Substitution analysis of a minibinder against ribosomal protein eL31

Target, large ribosomal subunit protein eL31 from Halobacterium salinarum: MSASEFDDRFVTVPLRDVTKVPSHERAGEAMNIIRQHLAKQFAVDEDAVRLDPSINDAVWSEGNNNPPRKLRVHAGSFAEDGETVVEADYEG

Starting binder, 64 residues: SEEDRRRVEWKIRLMYRLTDMMVEFRARKREKGPDARLFSRAALVAKFERVKARHRAKILAAAQ

The two are predicted to dock like this:
Amino acid sequence: MSASEFDDRFVTVPLRDVTKVPSHERAGEAMNIIRQHLAKQFAVDEDAVRLDPSINDAVWSEGNNNPPRKLRVHAGSFAEDGETVVEADYEG
Amino acid sequence: SEEDRRRVEWKIRLMYRLTDMMVEFRARKREKGPDARLFSRAALVAKFERVKARHRAKILAAAQ
Repeated sequence: MSASEFDDRFVTVPLRDVTKVPSHERAGEAMNIIRQHLAKQFAVDEDAVRLDPSINDAVWSEGNNNPPRKLRVHAGSFAEDGETVVEADYEG
Repeated sequence: SEEDRRRVEWKIRLMYRLTDMMVEFRARKREKGPDARLFSRAALVAKFERVKARHRAKILAAAQ
């Protein structure tokens, strides 16, 4: 009946692979890993995934060469008329 | 409880952000598409304000 559907959940994204890039690129790579993980998990293109600034703040909080080993984010998806978008944020 | 109230508020804010993102996502596609001159952003926004209201009500009801 409804043409739209909202869902949300917590997702833990492992960030270990960030160590495969130079240390000064690690926070940016962590953001890429998070976006890719969510896109895969929700079966959407990466351009349909938006990361709230709070995630960027969490990843960069100890400098760009020391992102966390993993990050738990709150992710939501919204589907309508065959299109899906995803957004995630972080509150601690 | 207070914790439950904060989680409900967080879920509503997330739903609002997602719905706004969907509006922008669709607006960008329609403004570039073959029928761009027939597209009304205002009409799309109005539709999704009703969608927000519906989902807000569902979230609040589920929290009871």

The site lay mostly on the target's β-strands, where Phe6, Gly76, Phe78 and Val85 formed a nonpolar patch bordered by acidic residues, including Asp8, Asp47, Glu80, Glu83, Glu87 and Asp89. The binder's first helix ran across this patch, and its second helix met the target around Phe78, Glu80 and the N-terminal strand.

All structures, and all gains, losses and neutral effects described here, were estimated by computation rather than measured. Each round compared one substitution with the incumbent, the best design up to that point.

In round 1, Trp10Lys in the first helix was computed to be favorable. The tryptophan had rested against target His74, whereas the lysine lay along target Glu91 and formed salt bridges with it and Asp89. A flexible cation apparently suited this acidic edge better than an aromatic ring did. The variant became the incumbent.

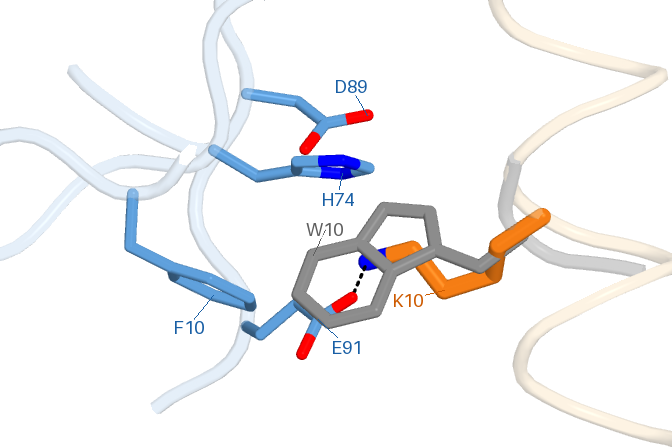
Trp10Lys, with the old side chain in gray, the new one in orange, and target Phe10, His74, Asp89 and Glu91 in blue. In every panel, a dashed line is a polar contact in that particular model; the text counts only contacts that most of the models share.

In round 2, Leu18Gln was predicted to diminish binding greatly. Leu18, midway along the first helix, had nestled among target Phe6, Gly76 to Phe78, and Val85 to Glu87. The variant could not be placed reliably on the target, plausibly because burying an amide in this nonpolar center would leave its hydrogen-bonding groups unsatisfied.

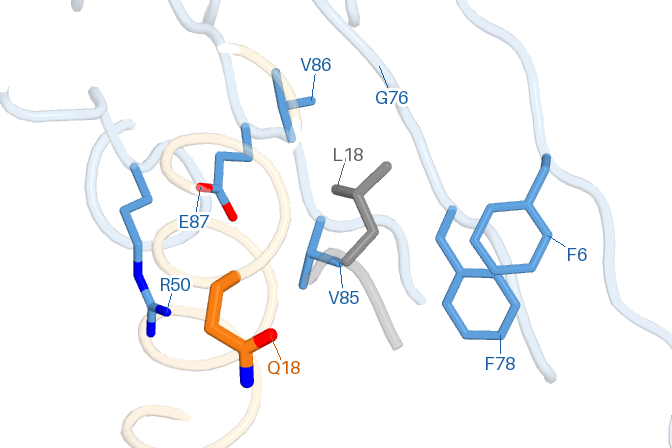
Leu18Gln superimposed on the earlier pose, with target residues including Phe6, Gly76, Phe78 and Val85.

Round 3 tested Met22Tyr, one turn farther along, which was computed to be unfavorable. Tyrosine kept the methionine's contacts with target Phe78, Glu83 and Val85 and added hydrogen bonding to Glu80. However, binder Arg26 lost its hydrogen bond to the Glu80 backbone and its salt bridge to Glu83, and binder Phe25 left target Ala48. The ring may have cost its neighbors more than it contributed.

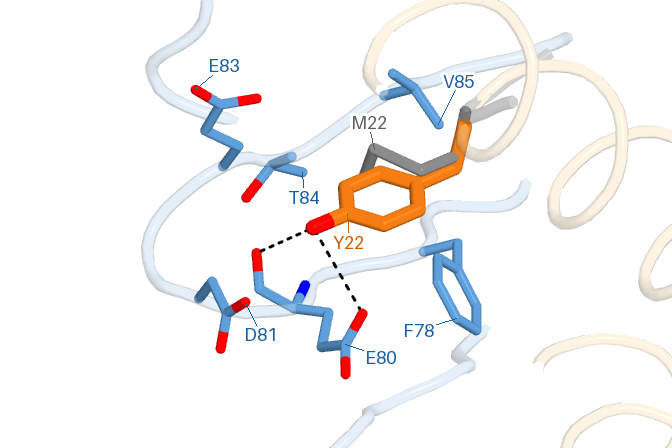
Met22Tyr beside target Phe78, Glu80, Glu83 and Val85.

Arg26Lys, in round 4, was predicted to boost binding. This first-helix arginine had paired with target Glu80, Asp81 and Glu83. Lysine kept the Glu80 and Glu83 bridges and packed against Glu80, giving up Asp81 and the backbone hydrogen bond. Meanwhile, binder Met22 gained contact with target Ala79 and Thr84, and binder Phe25 with Glu83, suggesting that the slimmer cation let its neighbors settle closer. Lys26 was carried forward with Lys10.

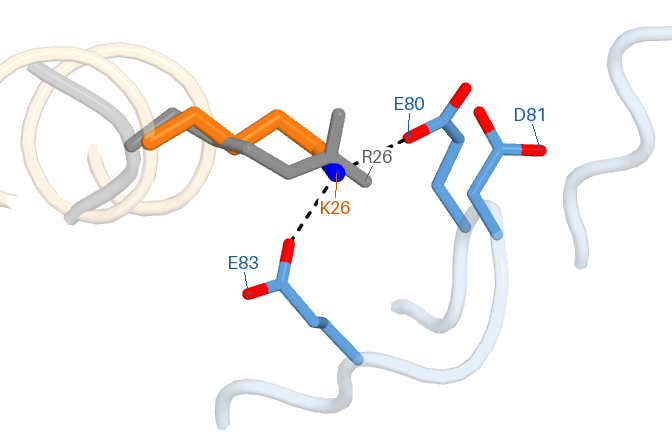
Arg26Lys with target Glu80, Asp81 and Glu83.

In round 5, Met22His was computed to be strongly unfavorable. Histidine hydrogen-bonded to the backbone of target Phe78 but lacked the methionine's contacts with Ala79 and Thr84, and binder Lys26 exchanged target Glu80 for Asp81. A rigid, polar ring probably fitted this surface less well than a pliable, nonpolar chain.

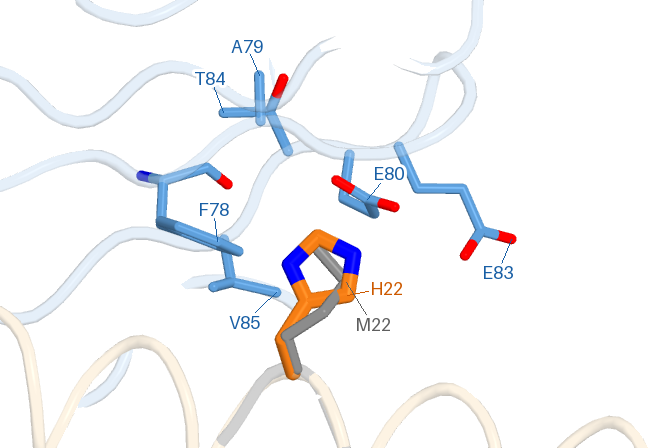
Met22His among target Phe78, Ala79, Glu80, Glu83, Thr84 and Val85.

Round 6 introduced Arg17Lys in the first helix, and predicted binding was essentially unchanged. The arginine's salt bridges to target Glu87 and Asp89 gave way to a bridge with Asp52, while packing against Glu87 persisted. Either cation could apparently find an acidic partner here. The incumbent kept Arg17.

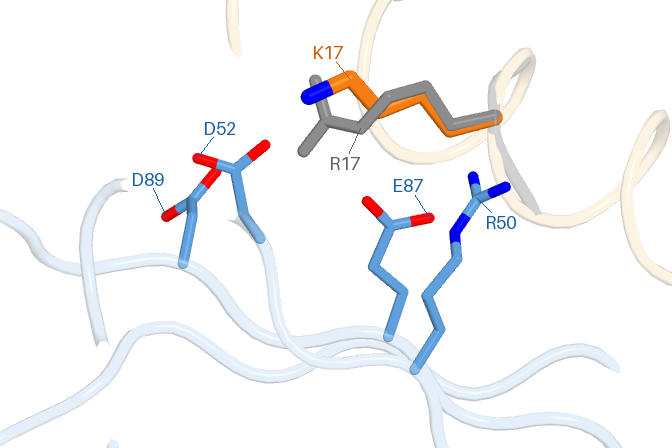
Arg17Lys with target Arg50, Asp52, Glu87 and Asp89.

In round 7, Thr19Met, also in the first helix, was predicted to diminish binding sharply. Threonine had only grazed target Phe78; methionine reached Phe6, and the binder shifted. Binder Leu14 and Leu18 gained contacts, but Lys10 lost its bridge to target Glu91, and Lys11 its packing against target Phe6 and Asp8. The added bulk may have levered the helix out of its seat.

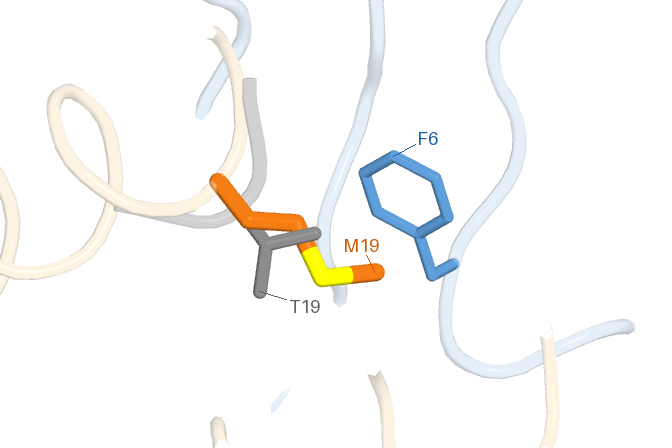
Thr19Met near target Phe6, with the previous binder superimposed on the new pose.

Round 8 brought Phe48Trp in the second helix, which was computed to be unfavorable. Both rings lay against target Phe78 and Glu80. Binder Thr19 and His55 gained packing with Phe78, while binder Met22 lost target Thr84. These small rearrangements did not clearly explain the decline.

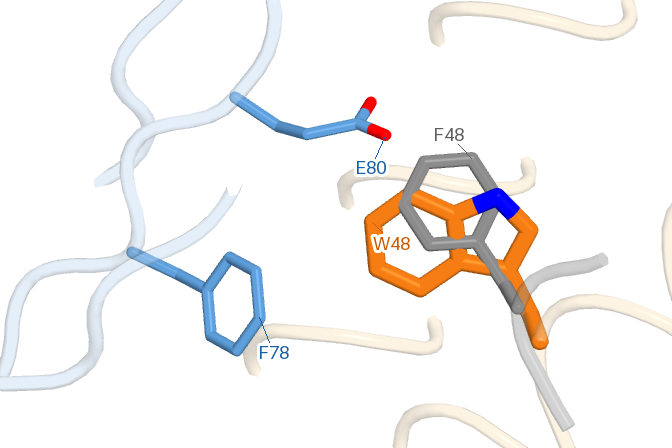
Phe48Trp against target Phe78 and Glu80.

Phe48Lys, in round 9, was computed to be strongly unfavorable. Unlike the phenylalanine, lysine held no stable contact with the target, despite the nearby Glu80, and the losses elsewhere included the bridge from binder Lys26 to target Glu83. Covering target Phe78 seemed to matter more at this position than offering a complementary charge.

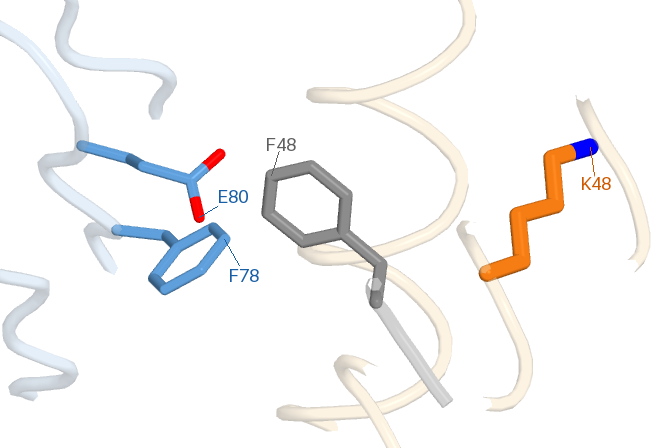
Phe48Lys with target Phe78 and Glu80.

Round 10 repeated Met22Tyr, now alongside Lys26, and it was again predicted to diminish binding. Tyrosine hydrogen-bonded to target Glu80 as before but lacked the methionine's contacts with Ala79 and Thr84. Binder Leu18 also lost target Phe78, and binder Phe25 lost Glu83. In both backgrounds, the ring appeared to disturb the surrounding interface.

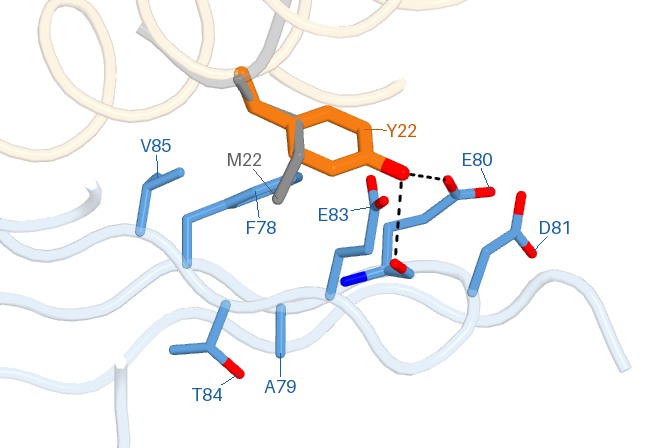
Met22Tyr with target Phe78 to Asp81 and Glu83 to Val85.

In round 11, Met21Glu in the first helix was computed to be highly unfavorable. Methionine had lain across target Ala48, Val49, Arg50 and Val85. Glutamate found no lasting partner, not even Arg50, and the binder adopted a different pose. Lost nonpolar packing and repulsion from the acidic surface were both likely contributors.

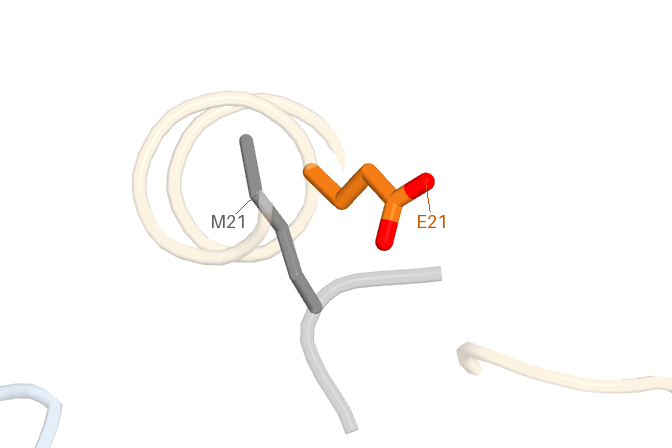
Met21Glu, with the previous binder overlaid on the new pose and no target residue near enough to draw.

Leu18Arg, in round 12, was predicted to diminish binding severely. The leucine's snug fit among target Phe6, Phe78 and Val85 was replaced by no dependable binding arrangement at all. Although the target was acidic overall, its nonpolar center presumably could not accommodate a long, charged side chain.

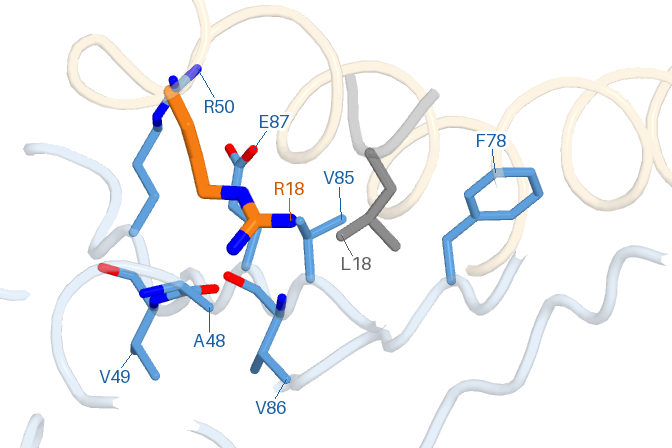
Leu18Arg overlaid on the earlier pose, with target residues including Arg50, Phe78, Val85 and Glu87.

In round 13, Leu18Met was computed to be strongly unfavorable. Methionine touched the same target residues as leucine, and the only contact lost was between binder Leu14 and target Gly76. That hardly accounted for so large an effect, although the result suggested that leucine's branched shape mattered as well as its hydrophobicity.

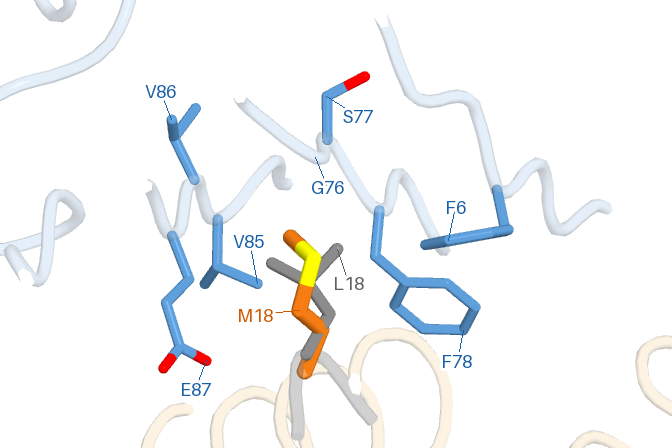
Leu18Met among target Phe6, Gly76 to Phe78, and Val85 to Glu87.

Round 14 tested Lys11His, early in the first helix, which was predicted to diminish binding greatly. Lysine had packed against target Phe6 and Asp8 and formed a salt bridge with the latter. Histidine made no persistent contact, and the binder sat differently on the target. The short, polar ring may have been unable to replace the lysine's aliphatic stem.

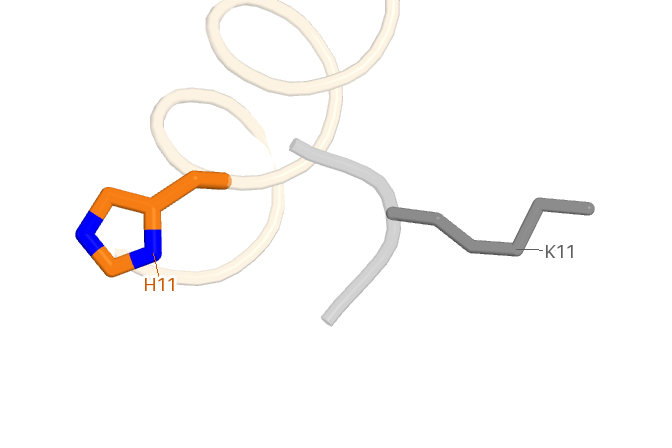
Lys11His, with the previous binder superimposed on the new pose and no target residue within drawing range.

In round 15, Phe25Arg in the first helix was predicted to boost binding. Phenylalanine had leaned on target Glu83 and Val85. Arginine packed against Ala48 and Val85, formed salt bridges with Asp47 and Glu83, and hydrogen-bonded to the Asp47 backbone. Binder Arg17 also gained a backbone hydrogen bond with target Arg50, although binder Met21 and Met22 lost target Val49 and Ala79, respectively. Arginine seemed to suit this boundary, its stem covering nonpolar surface while its tip engaged the acids. The variant became the incumbent.

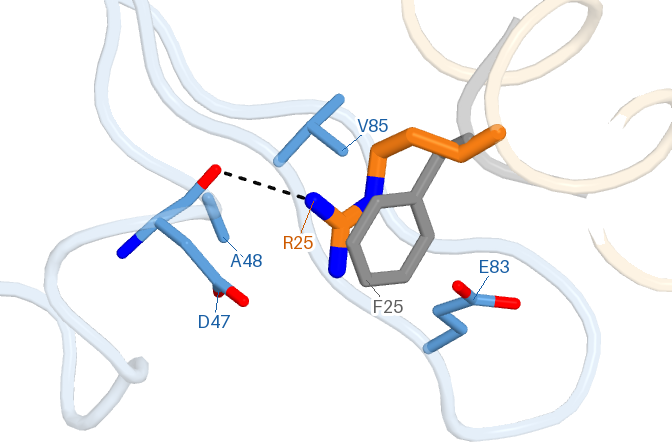
Phe25Arg with target Asp47, Ala48, Glu83 and Val85.

Lys26Gln, in round 16, was computed to be unfavorable. A hydrogen bond to target Asp81 replaced the salt bridges to Glu80 and Glu83, and binder Arg25 lost its Glu83 bridge and Val85 packing. A new bridge from binder Lys47 to target Asp81 apparently did not compensate, pointing to a preference for positive charge at position 26.

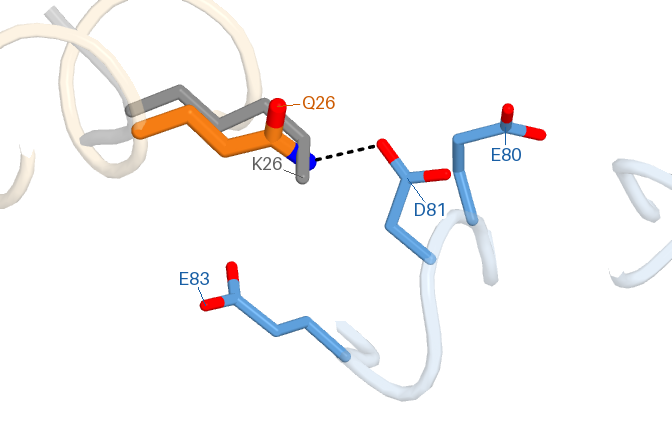
Lys26Gln beside target Glu80, Asp81 and Glu83.

In round 17, Lys11Leu was computed to be roughly neutral. Leucine gave up the salt bridge to target Asp8 and the contact with Phe6, but it still packed against Asp8, and binder Leu14 now reached Phe6. Taken with the histidine result, this suggested that aliphatic packing could suffice here without a charge. Lys11 was retained.

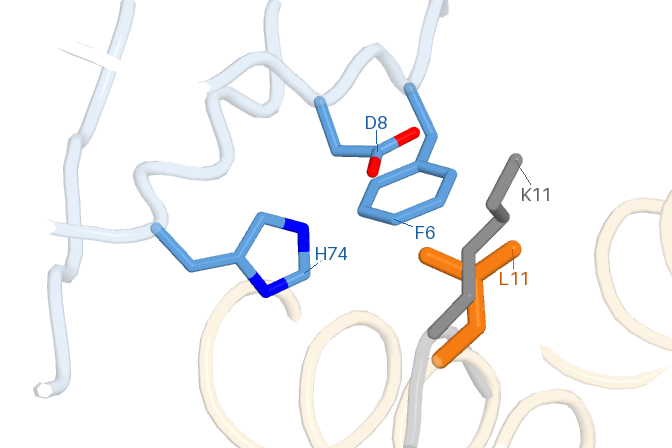
Lys11Leu with target Phe6, Asp8 and His74.

Met22Val, in round 18, was predicted to diminish binding. Valine still touched target Phe78 and Val85 but no longer Glu83 or Thr84. Binder Lys26 lost its Glu83 bridge, binder Phe48 its contact with Phe78, and binder Arg17 its hydrogen bond with target Arg50. Though nonpolar, valine was probably too short to fill the space.

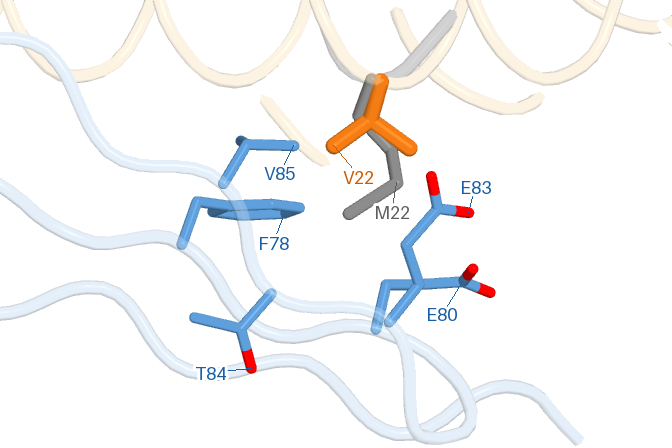
Met22Val among target Phe78, Glu80, Glu83, Thr84 and Val85.

In round 19, Arg54Ser in the second helix was predicted to leave binding about the same. Arginine had merely brushed target Ser2, and serine made no consistent contact, as might be expected of a peripheral position. The substitution was not kept.

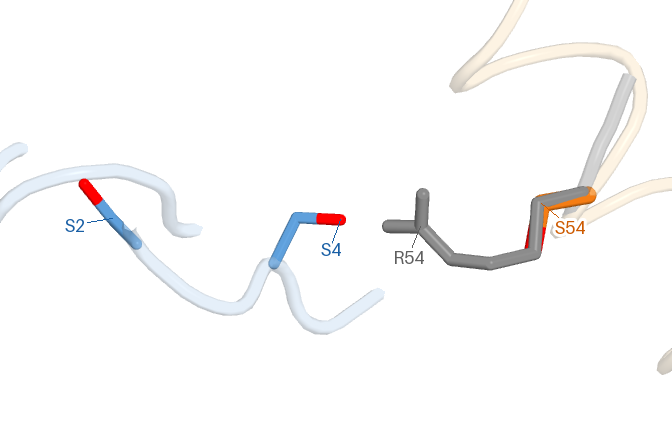
Arg54Ser near target Ser2 and Ser4.

The best design of the series was that of round 15, combining Trp10Lys, Arg26Lys and Phe25Arg. It was computed to be far more favorable than the starting binder, and its interface was predicted with confidence.

Final binder: SEEDRRRVEKKIRLMYRLTDMMVERKARKREKGPDARLFSRAALVAKFERVKARHRAKILAAAQ

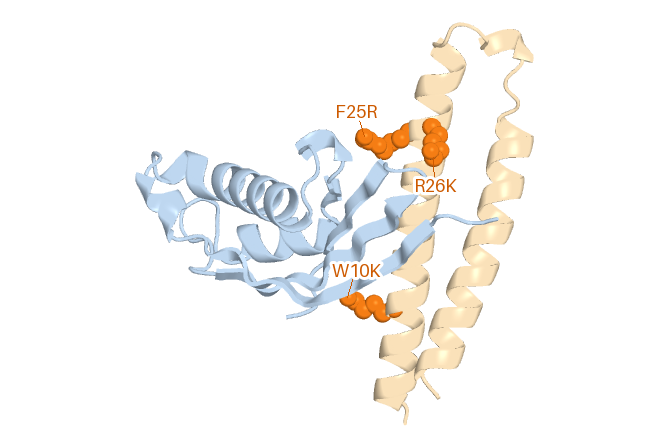
The final complex, with the target in pale blue, the binder in pale orange, and side chains that differ from the start as orange spheres.

Overall, the predictions favored a closely fitted nonpolar core. Binder Leu18 sat at its center, among target Phe6, Gly76, Phe78 and Val85, and even methionine was a poor replacement. Long, flexible methionines suited binder positions 21 and 22, beside target Val85, and phenylalanine at position 48 was preferred to tryptophan or lysine for covering target Phe78. Binder Leu14, Met15, Val51, His55 and Ile59 completed the modelled packing but were not varied.

Around that core, the predictions favored cations facing the target's acids: Lys10 by Glu91, Arg25 between Asp47 and Glu83, and Lys26, in preference to arginine or glutamine, by Glu80 and Glu83. Binder position 17 accepted either arginine or lysine, position 11 lysine or leucine but not histidine, and position 54 arginine or serine. The changes to avoid were polar or charged residues in the core, rings or a short side chain at position 22, and added bulk such as methionine at position 19. New hydrogen bonds did not make up for disturbed packing, and added positive charge improved predicted binding only at the acidic rim.